Engineer: The target is a DUF3299 domain-containing protein from Burkholderiales: MPASASLLTRRRWFQCSTAALMGMNASWLHAASFEKLDWEALVPADWDPMQSFSNLQDLANLPDTDPRVAKLYEQMRKVWDEAPTVAALEGKNIRIPGYVVPLEGDRQGMSEFLLVPYFGACIHSPPPPANQIIHVTTSKPVRGFESMSAVWVSGRLGLNRKHSEMGVSGYLLQAEKVQAYKE

The starting design is a 65-residue minibinder: DEEEERLLLIIGTNFFQLMRAAEKGDKKNAKKYAKIAEKFIKKFKDKDNEFVKEVQKIVDKILKQ

Co-folded model of the target and the binder:
Amino acid sequence: MPASASLLTRRRWFQCSTAALMGMNASWLHAASFEKLDWEALVPADWDPMQSFSNLQDLANLPDTDPRVAKLYEQMRKVWDEAPTVAALEGKNIRIPGYVVPLEGDRQGMSEFLLVPYFGACIHSPPPPANQIIHVTTSKPVRGFESMSAVWVSGRLGLNRKHSEMGVSGYLLQAEKVQAYKE
Amino acid sequence: DEEEERLLLIIGTNFFQLMRAAEKGDKKNAKKYAKIAEKFIKKFKDKDNEFVKEVQKIVDKILKQ
Repeated sequence: MPASASLLTRRRWFQCSTAALMGMNASWLHAASFEKLDWEALVPADWDPMQSFSNLQDLANLPDTDPRVAKLYEQMRKVWDEAPTVAALEGKNIRIPGYVVPLEGDRQGMSEFLLVPYFGACIHSPPPPANQIIHVTTSKPVRGFESMSAVWVSGRLGLNRKHSEMGVSGYLLQAEKVQAYKE
Repeated sequence: DEEEERLLLIIGTNFFQLMRAAEKGDKKNAKKYAKIAEKFIKKFKDKDNEFVKEVQKIVDKILKQ
């Protein structure tokens, strides 16, 4: 009767299980979860770009020959590209829906893209403010998404202002997951 | 075309403001910016522009309420 071996195995099992469960549970409870973030949460509450654009509509009624038109575009791009970000969001694990603007990829898929809050942004319209453009990077290329695909992106958000051909992004999202948006 | 780009800028600015107002539940300002956007959408020549079509849909919803 191997009663001695059974008794010794139970003692080692009980002690290992207690320590392993406490350690595993603690580590597992700190695993990342992604909080849904609205695009408005990316805009500082005290930022009002309309003070910089108070005469924009008046200038839009000027003749096309007016030399102030080109200056208006330059001023507008500057305000949008310099749009402030929310410092408290640095390092947060978030989940946010948006439209894809591809930047980099290969035959295995897309590895960098901009995420924007409305259809046509950057492609059919001037870029939105930098605080409404997220530069998304993936560690592995993702497949099945095209320009203007609607997606959920989950990952770690950081503050990072970056100029690209498609616009200036104020945020970087290091994606862990990209999935098709339903509804 | 520089005129169309200028119109897109104005439409886009008012769209940003109407979306921000709508998110806050500020129906008065959302309607204000939607009316301005609609005025400039009417001036816009390229009716097939995907951004302008999207803005028009949202403007229509806001002004119907």

Where does it sit?

Analyst: Its first helix lies along a largely hydrophobic target surface that includes helical residues M50, L56, Y73, M76 and W80, with acidic E40 and D64 toward either end. The binder's third helix meets the target's loop residues Y118, F119, H124 and S125. All structures and effects here come from computation, not from experiment.

Engineer: The binder's R6 rests on target Y73, and its L9 on Y73 and M76. What does R6E+L9R do?

Analyst: The mutant is a poorer predicted binder. Its pose is too uncertain to assign contacts. Charge at position 9 may suit that hydrophobic patch badly, but the replacements cannot be separated. The starting design remains the template, the best so far.

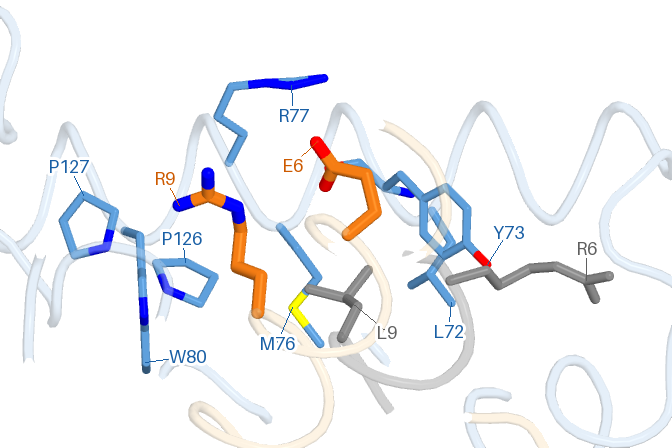
R6E+L9R near target Y73, M76 and W80, with old side chains gray, new ones orange and target residues blue. Only one of the repeated predictions is pictured each time, with dashes for its possible hydrogen bonds; the discussion ignores those that don't recur across predictions.

Engineer: What about L9M+E23A? Binder L9 touches target Y73 and M76, while E23 lies against E40 and near D38.

Analyst: Predicted affinity increases, and this becomes the template. M9 keeps leucine's partners and also reaches target R77, W80 and P126. A23 still touches E40, though binder R20 stops packing there. Methionine's flexible reach may help, as may removing a negative charge from an acidic neighborhood.

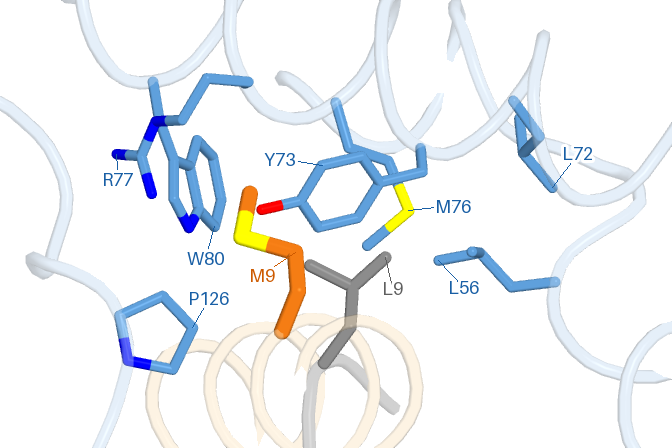
L9M among target Y73, M76, R77, W80 and P126.

Engineer: Binder R6 now forms a salt bridge with target D64 and leans on V69 and Y73. How does R6F fare?

Analyst: It is a better predicted binder and is carried forward. F6 gives up the salt bridge but stays against V69 and Y73, so an aromatic ring probably suits this surface more than a charge does.

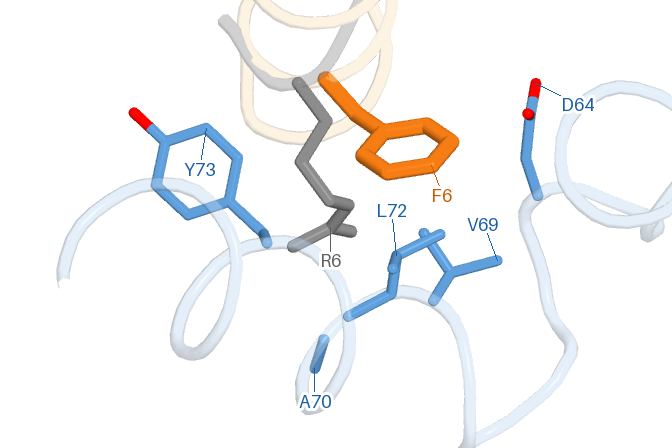
R6F beside target D64, V69 and Y73.

Engineer: Binder K39 grazes target N61, and N49 hydrogen-bonds to the backbone of target H124. What happens with K39Y+N49T?

Analyst: The predicted effect is strongly negative. Y39 only brushes target A60, T49 has no lasting contact, and binder E50 loses its packing against H124. The missing hydrogen bond is a plausible cause, though K39Y may contribute.

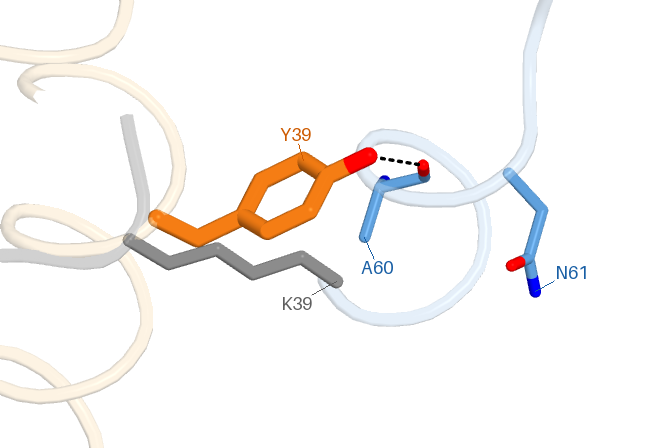
K39Y near target A60 and N61.

Engineer: Binder M19 makes no consistent contact with the target. And M19R?

Analyst: Predicted affinity rises, giving a new template. R19 forms a salt bridge with target E40, hydrogen-bonds to Q132 and lies against P117 and Y118. Arginine seems to have both the length and the charge to use these partners.

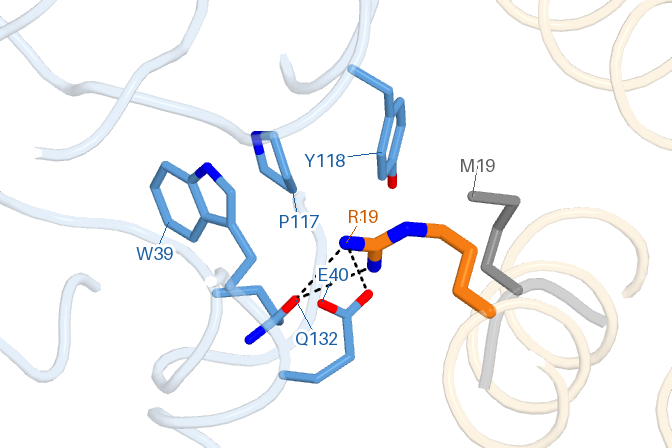
M19R among target E40, P117, Y118 and Q132.

Engineer: In E5S+L8I, binder E5 starts out skimming target Y73 and P126, and L8 sits on P126. What is the result?

Analyst: This is a much poorer predicted binder. S5 skims the same residues and I8 touches target S125 and P126, but binder M9 loses P126. Branching near the backbone may disturb the fit, or both replacements may weaken the helix; the contacts explain little of so large a drop.

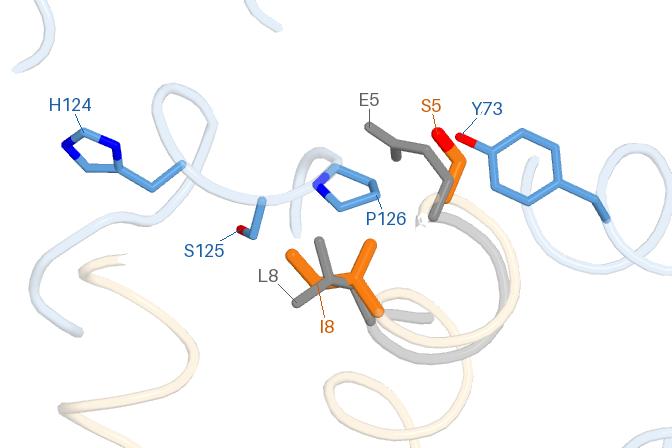
E5S+L8I beside target Y73, S125 and P126.

Engineer: Binder R19 engages target E40, P117, Y118 and Q132. R20 touches target V43 and hydrogen-bonds to the backbone of P44, A45 and W47. What does R19V+R20I give?

Analyst: Predicted affinity decreases sharply, and no reliable pose emerges. Neither new side chain can make arginine's polar interactions, which may matter, but the loss cannot be assigned to either position.

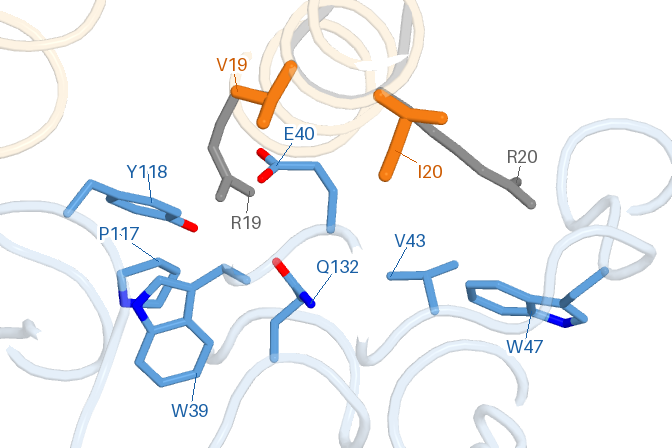
R19V+R20I drawn on the template's pose, near target E40, V43, W47 and Q132.

Engineer: Binder M9 spans target Y73, M76, R77, W80 and P126. How about M9Y?

Analyst: The predicted effect is negative, so methionine stays. Y9 loses W80 while keeping the others. A rigid ring probably follows this surface less well than a flexible chain.

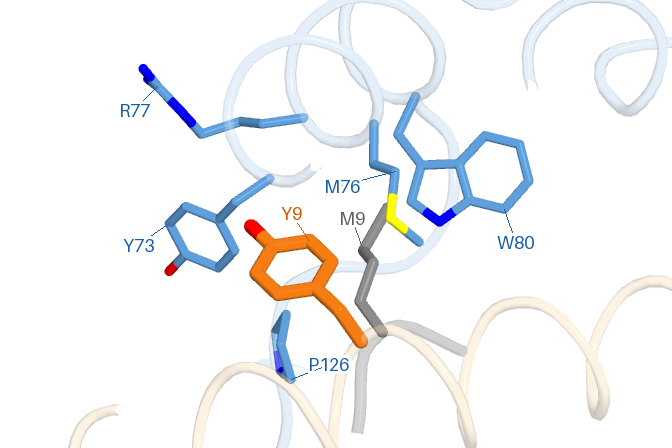
M9Y among target Y73, M76, R77, W80 and P126.

Engineer: Binder N49 bonds to the backbone of target H124, and F51 covers Y118, G120, H124 and S125. What comes of N49I+F51I?

Analyst: The mutant is a far poorer predicted binder. I49 cannot make the side-chain hydrogen bond and hardly meets H124, while I51 retains only Y118 and S125. Both mutants lacking N49 fare badly, suggesting that it anchors this loop, though each carries another replacement.

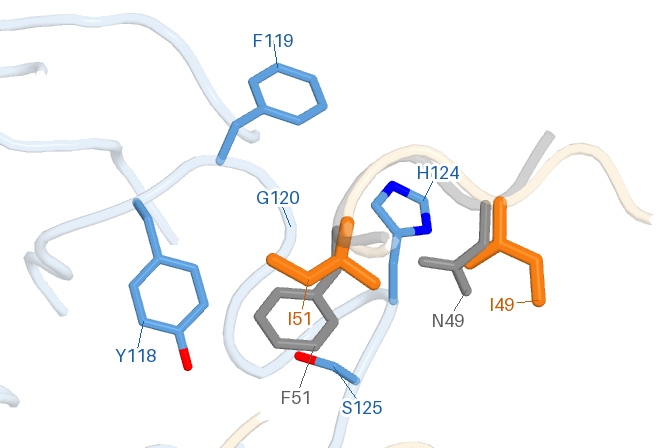
N49I+F51I against target Y118, G120, H124 and S125.

Engineer: Binder T13 lies on target M50 and W80, and R20 touches V43 and bonds to the nearby target backbone. What about T13V+R20M?

Analyst: The predicted effect is positive, and both enter the template. V13 adds target F53, while M20 packs against E40 and V43 without the hydrogen bonds. Swapping threonine's hydroxyl for a methyl plausibly suits the hydrophobic pocket. Neither replacement is isolated, but arginine at 20 is evidently dispensable here.

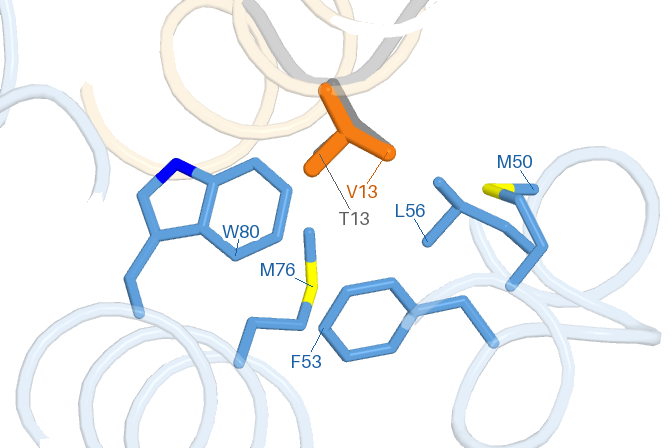
T13V among target M50, F53 and W80.

Engineer: Binder F15 rests against target Y118. What does F15L do?

Analyst: Predicted affinity is essentially unchanged, and the template keeps F15. L15 still meets Y118; binder F16 gains target P49, while V13 loses F53. Hydrophobic contact without a ring appears sufficient.

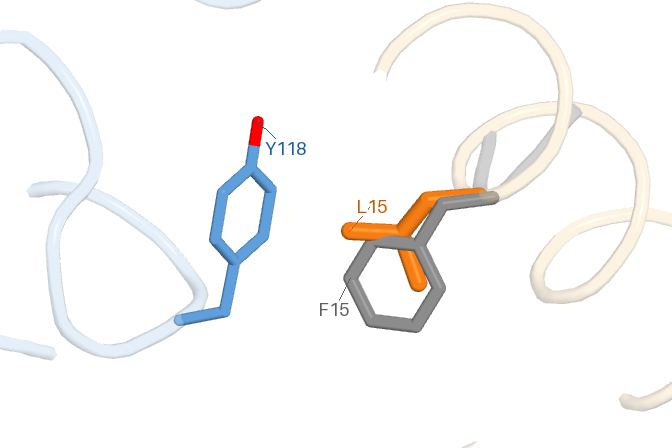
F15L beside target Y118.

Engineer: Take M9W+R19Q. Binder M9 contacts target Y73, M76, R77, W80 and P126, and R19 contacts E40, P117, Y118 and Q132. How does it compare?

Analyst: Predicted affinity decreases. W9 keeps all of methionine's partners and binder F6 gains M76, but Q19 just grazes E40. Losing arginine's interactions is the likelier cause, although tryptophan's bulk could also cost something.

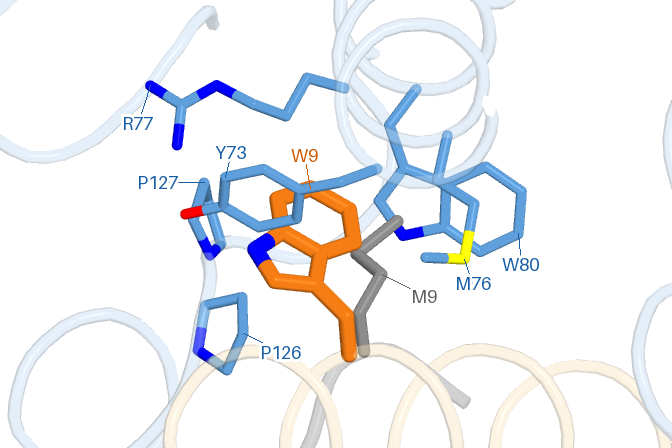
M9W among target Y73, M76, R77, W80 and P126.

Engineer: Binder E3 sits against target D64, which carries the same charge. And E3S?

Analyst: The predicted effect is neutral, so E3 stays. S3 touches D64 and hydrogen-bonds to it. The improved pairing may count for little near the helix end, where water can screen charges.

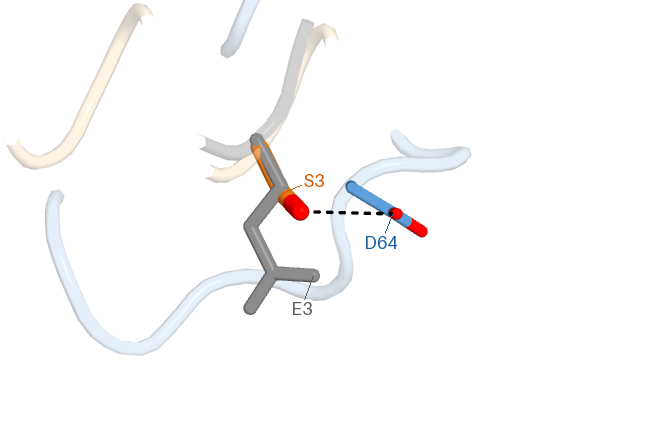
E3S next to target D64.

Engineer: Binder E5 now lies against target Y73 and hydrogen-bonds to it. What happens with E5L?

Analyst: The mutant is about as good a predicted binder, and the template stands. L5 keeps the packing without the hydrogen bond, and binder F6 gains target M76. That bond seems unnecessary, or is offset by hydrophobic contact.

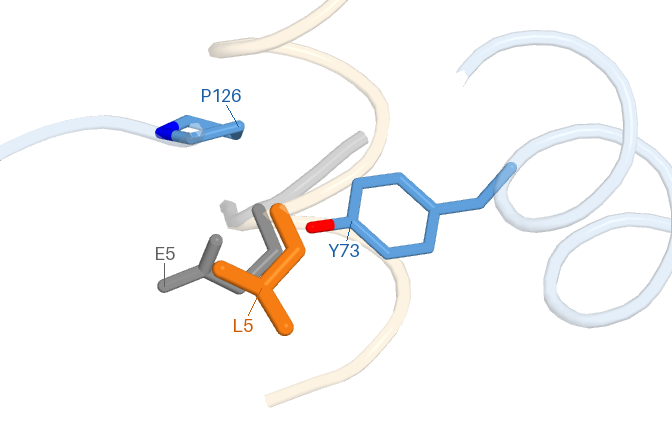
E5L near target Y73 and P126.

Engineer: Binder M9 reaches target Y73, M76, R77, W80 and P126, while I10 touches L56 and M76. What does M9V+I10W give?

Analyst: A poorer predicted binder. V9 loses R77 and W80, and W10 meets target L59 and L72 instead of isoleucine's partners. Binder F6 also loses L72, and V13 loses F53. Valine may be too short, and tryptophan may crowd its neighbors.

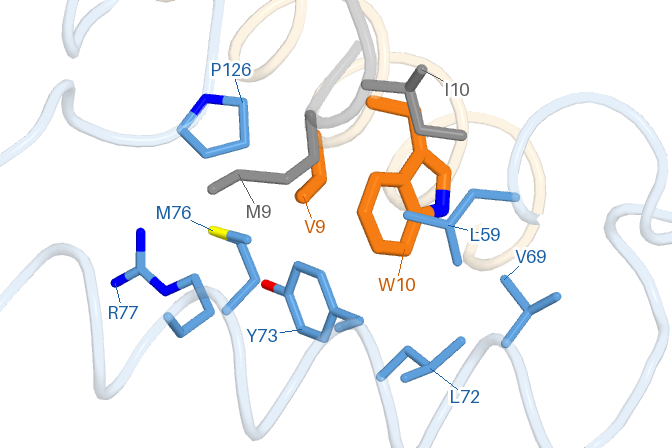
M9V+I10W among target L59, L72, Y73 and M76.

Engineer: Binder F6 nestles among target A60, V69, L72 and Y73. How does F6Y fare?

Analyst: Predicted affinity stays about level, so F6 remains. Y6 keeps those contacts, adds target M76 and hydrogen-bonds to the backbone of L59. The ring probably does the work, with the new bond perhaps only repaying the cost of taking the hydroxyl out of water.

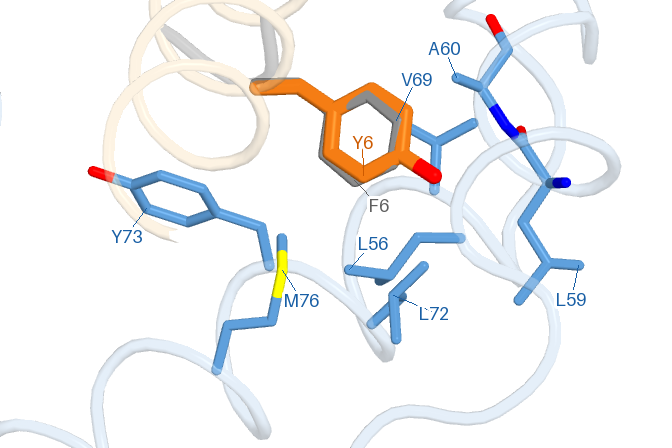
F6Y among target L59, A60, V69, L72, Y73 and M76.

Engineer: Which design comes out best overall?

Analyst: The one carrying R6F+L9M+T13V+M19R+R20M+E23A. It is a far better predicted binder than the start, and its interface is modelled with confidence: DEEEEFLLMIIGVNFFQLRMAAAKGDKKNAKKYAKIAEKFIKKFKDKDNEFVKEVQKIVDKILKQ

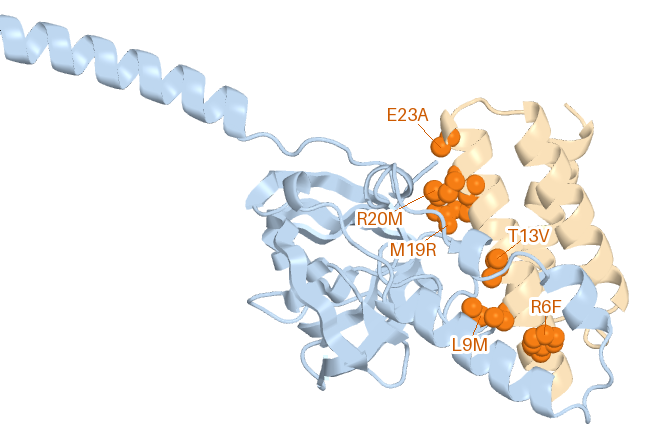
The whole final complex, with the target pale blue, the binder pale orange and side chains that differ from the start as orange spheres.

Engineer: So what does this target want from a binder?

Analyst: The predictions favor a hydrophobic face on the first helix: an aromatic ring at 6 against target V69 and Y73, flexible methionine at 9 reaching W80, and compact nonpolar residues at 10 and 13. Binder F16, never varied, also sits against target W47 and W80. Arginine at 19 is favored for target E40 and Q132, alongside M20 and A23, whose individual contributions are unresolved.

For the target's loop, the predictions favor keeping binder L8 on P126, N49 bonded to the H124 backbone and F51 against Y118, all on evidence from paired replacements. Binder positions 3, 5 and 15 tolerate the single replacements tried. The predictions argue against tyrosine at 9 and, less directly, against charged or short side chains there, a bulky ring at 10, and giving up R19 or N49.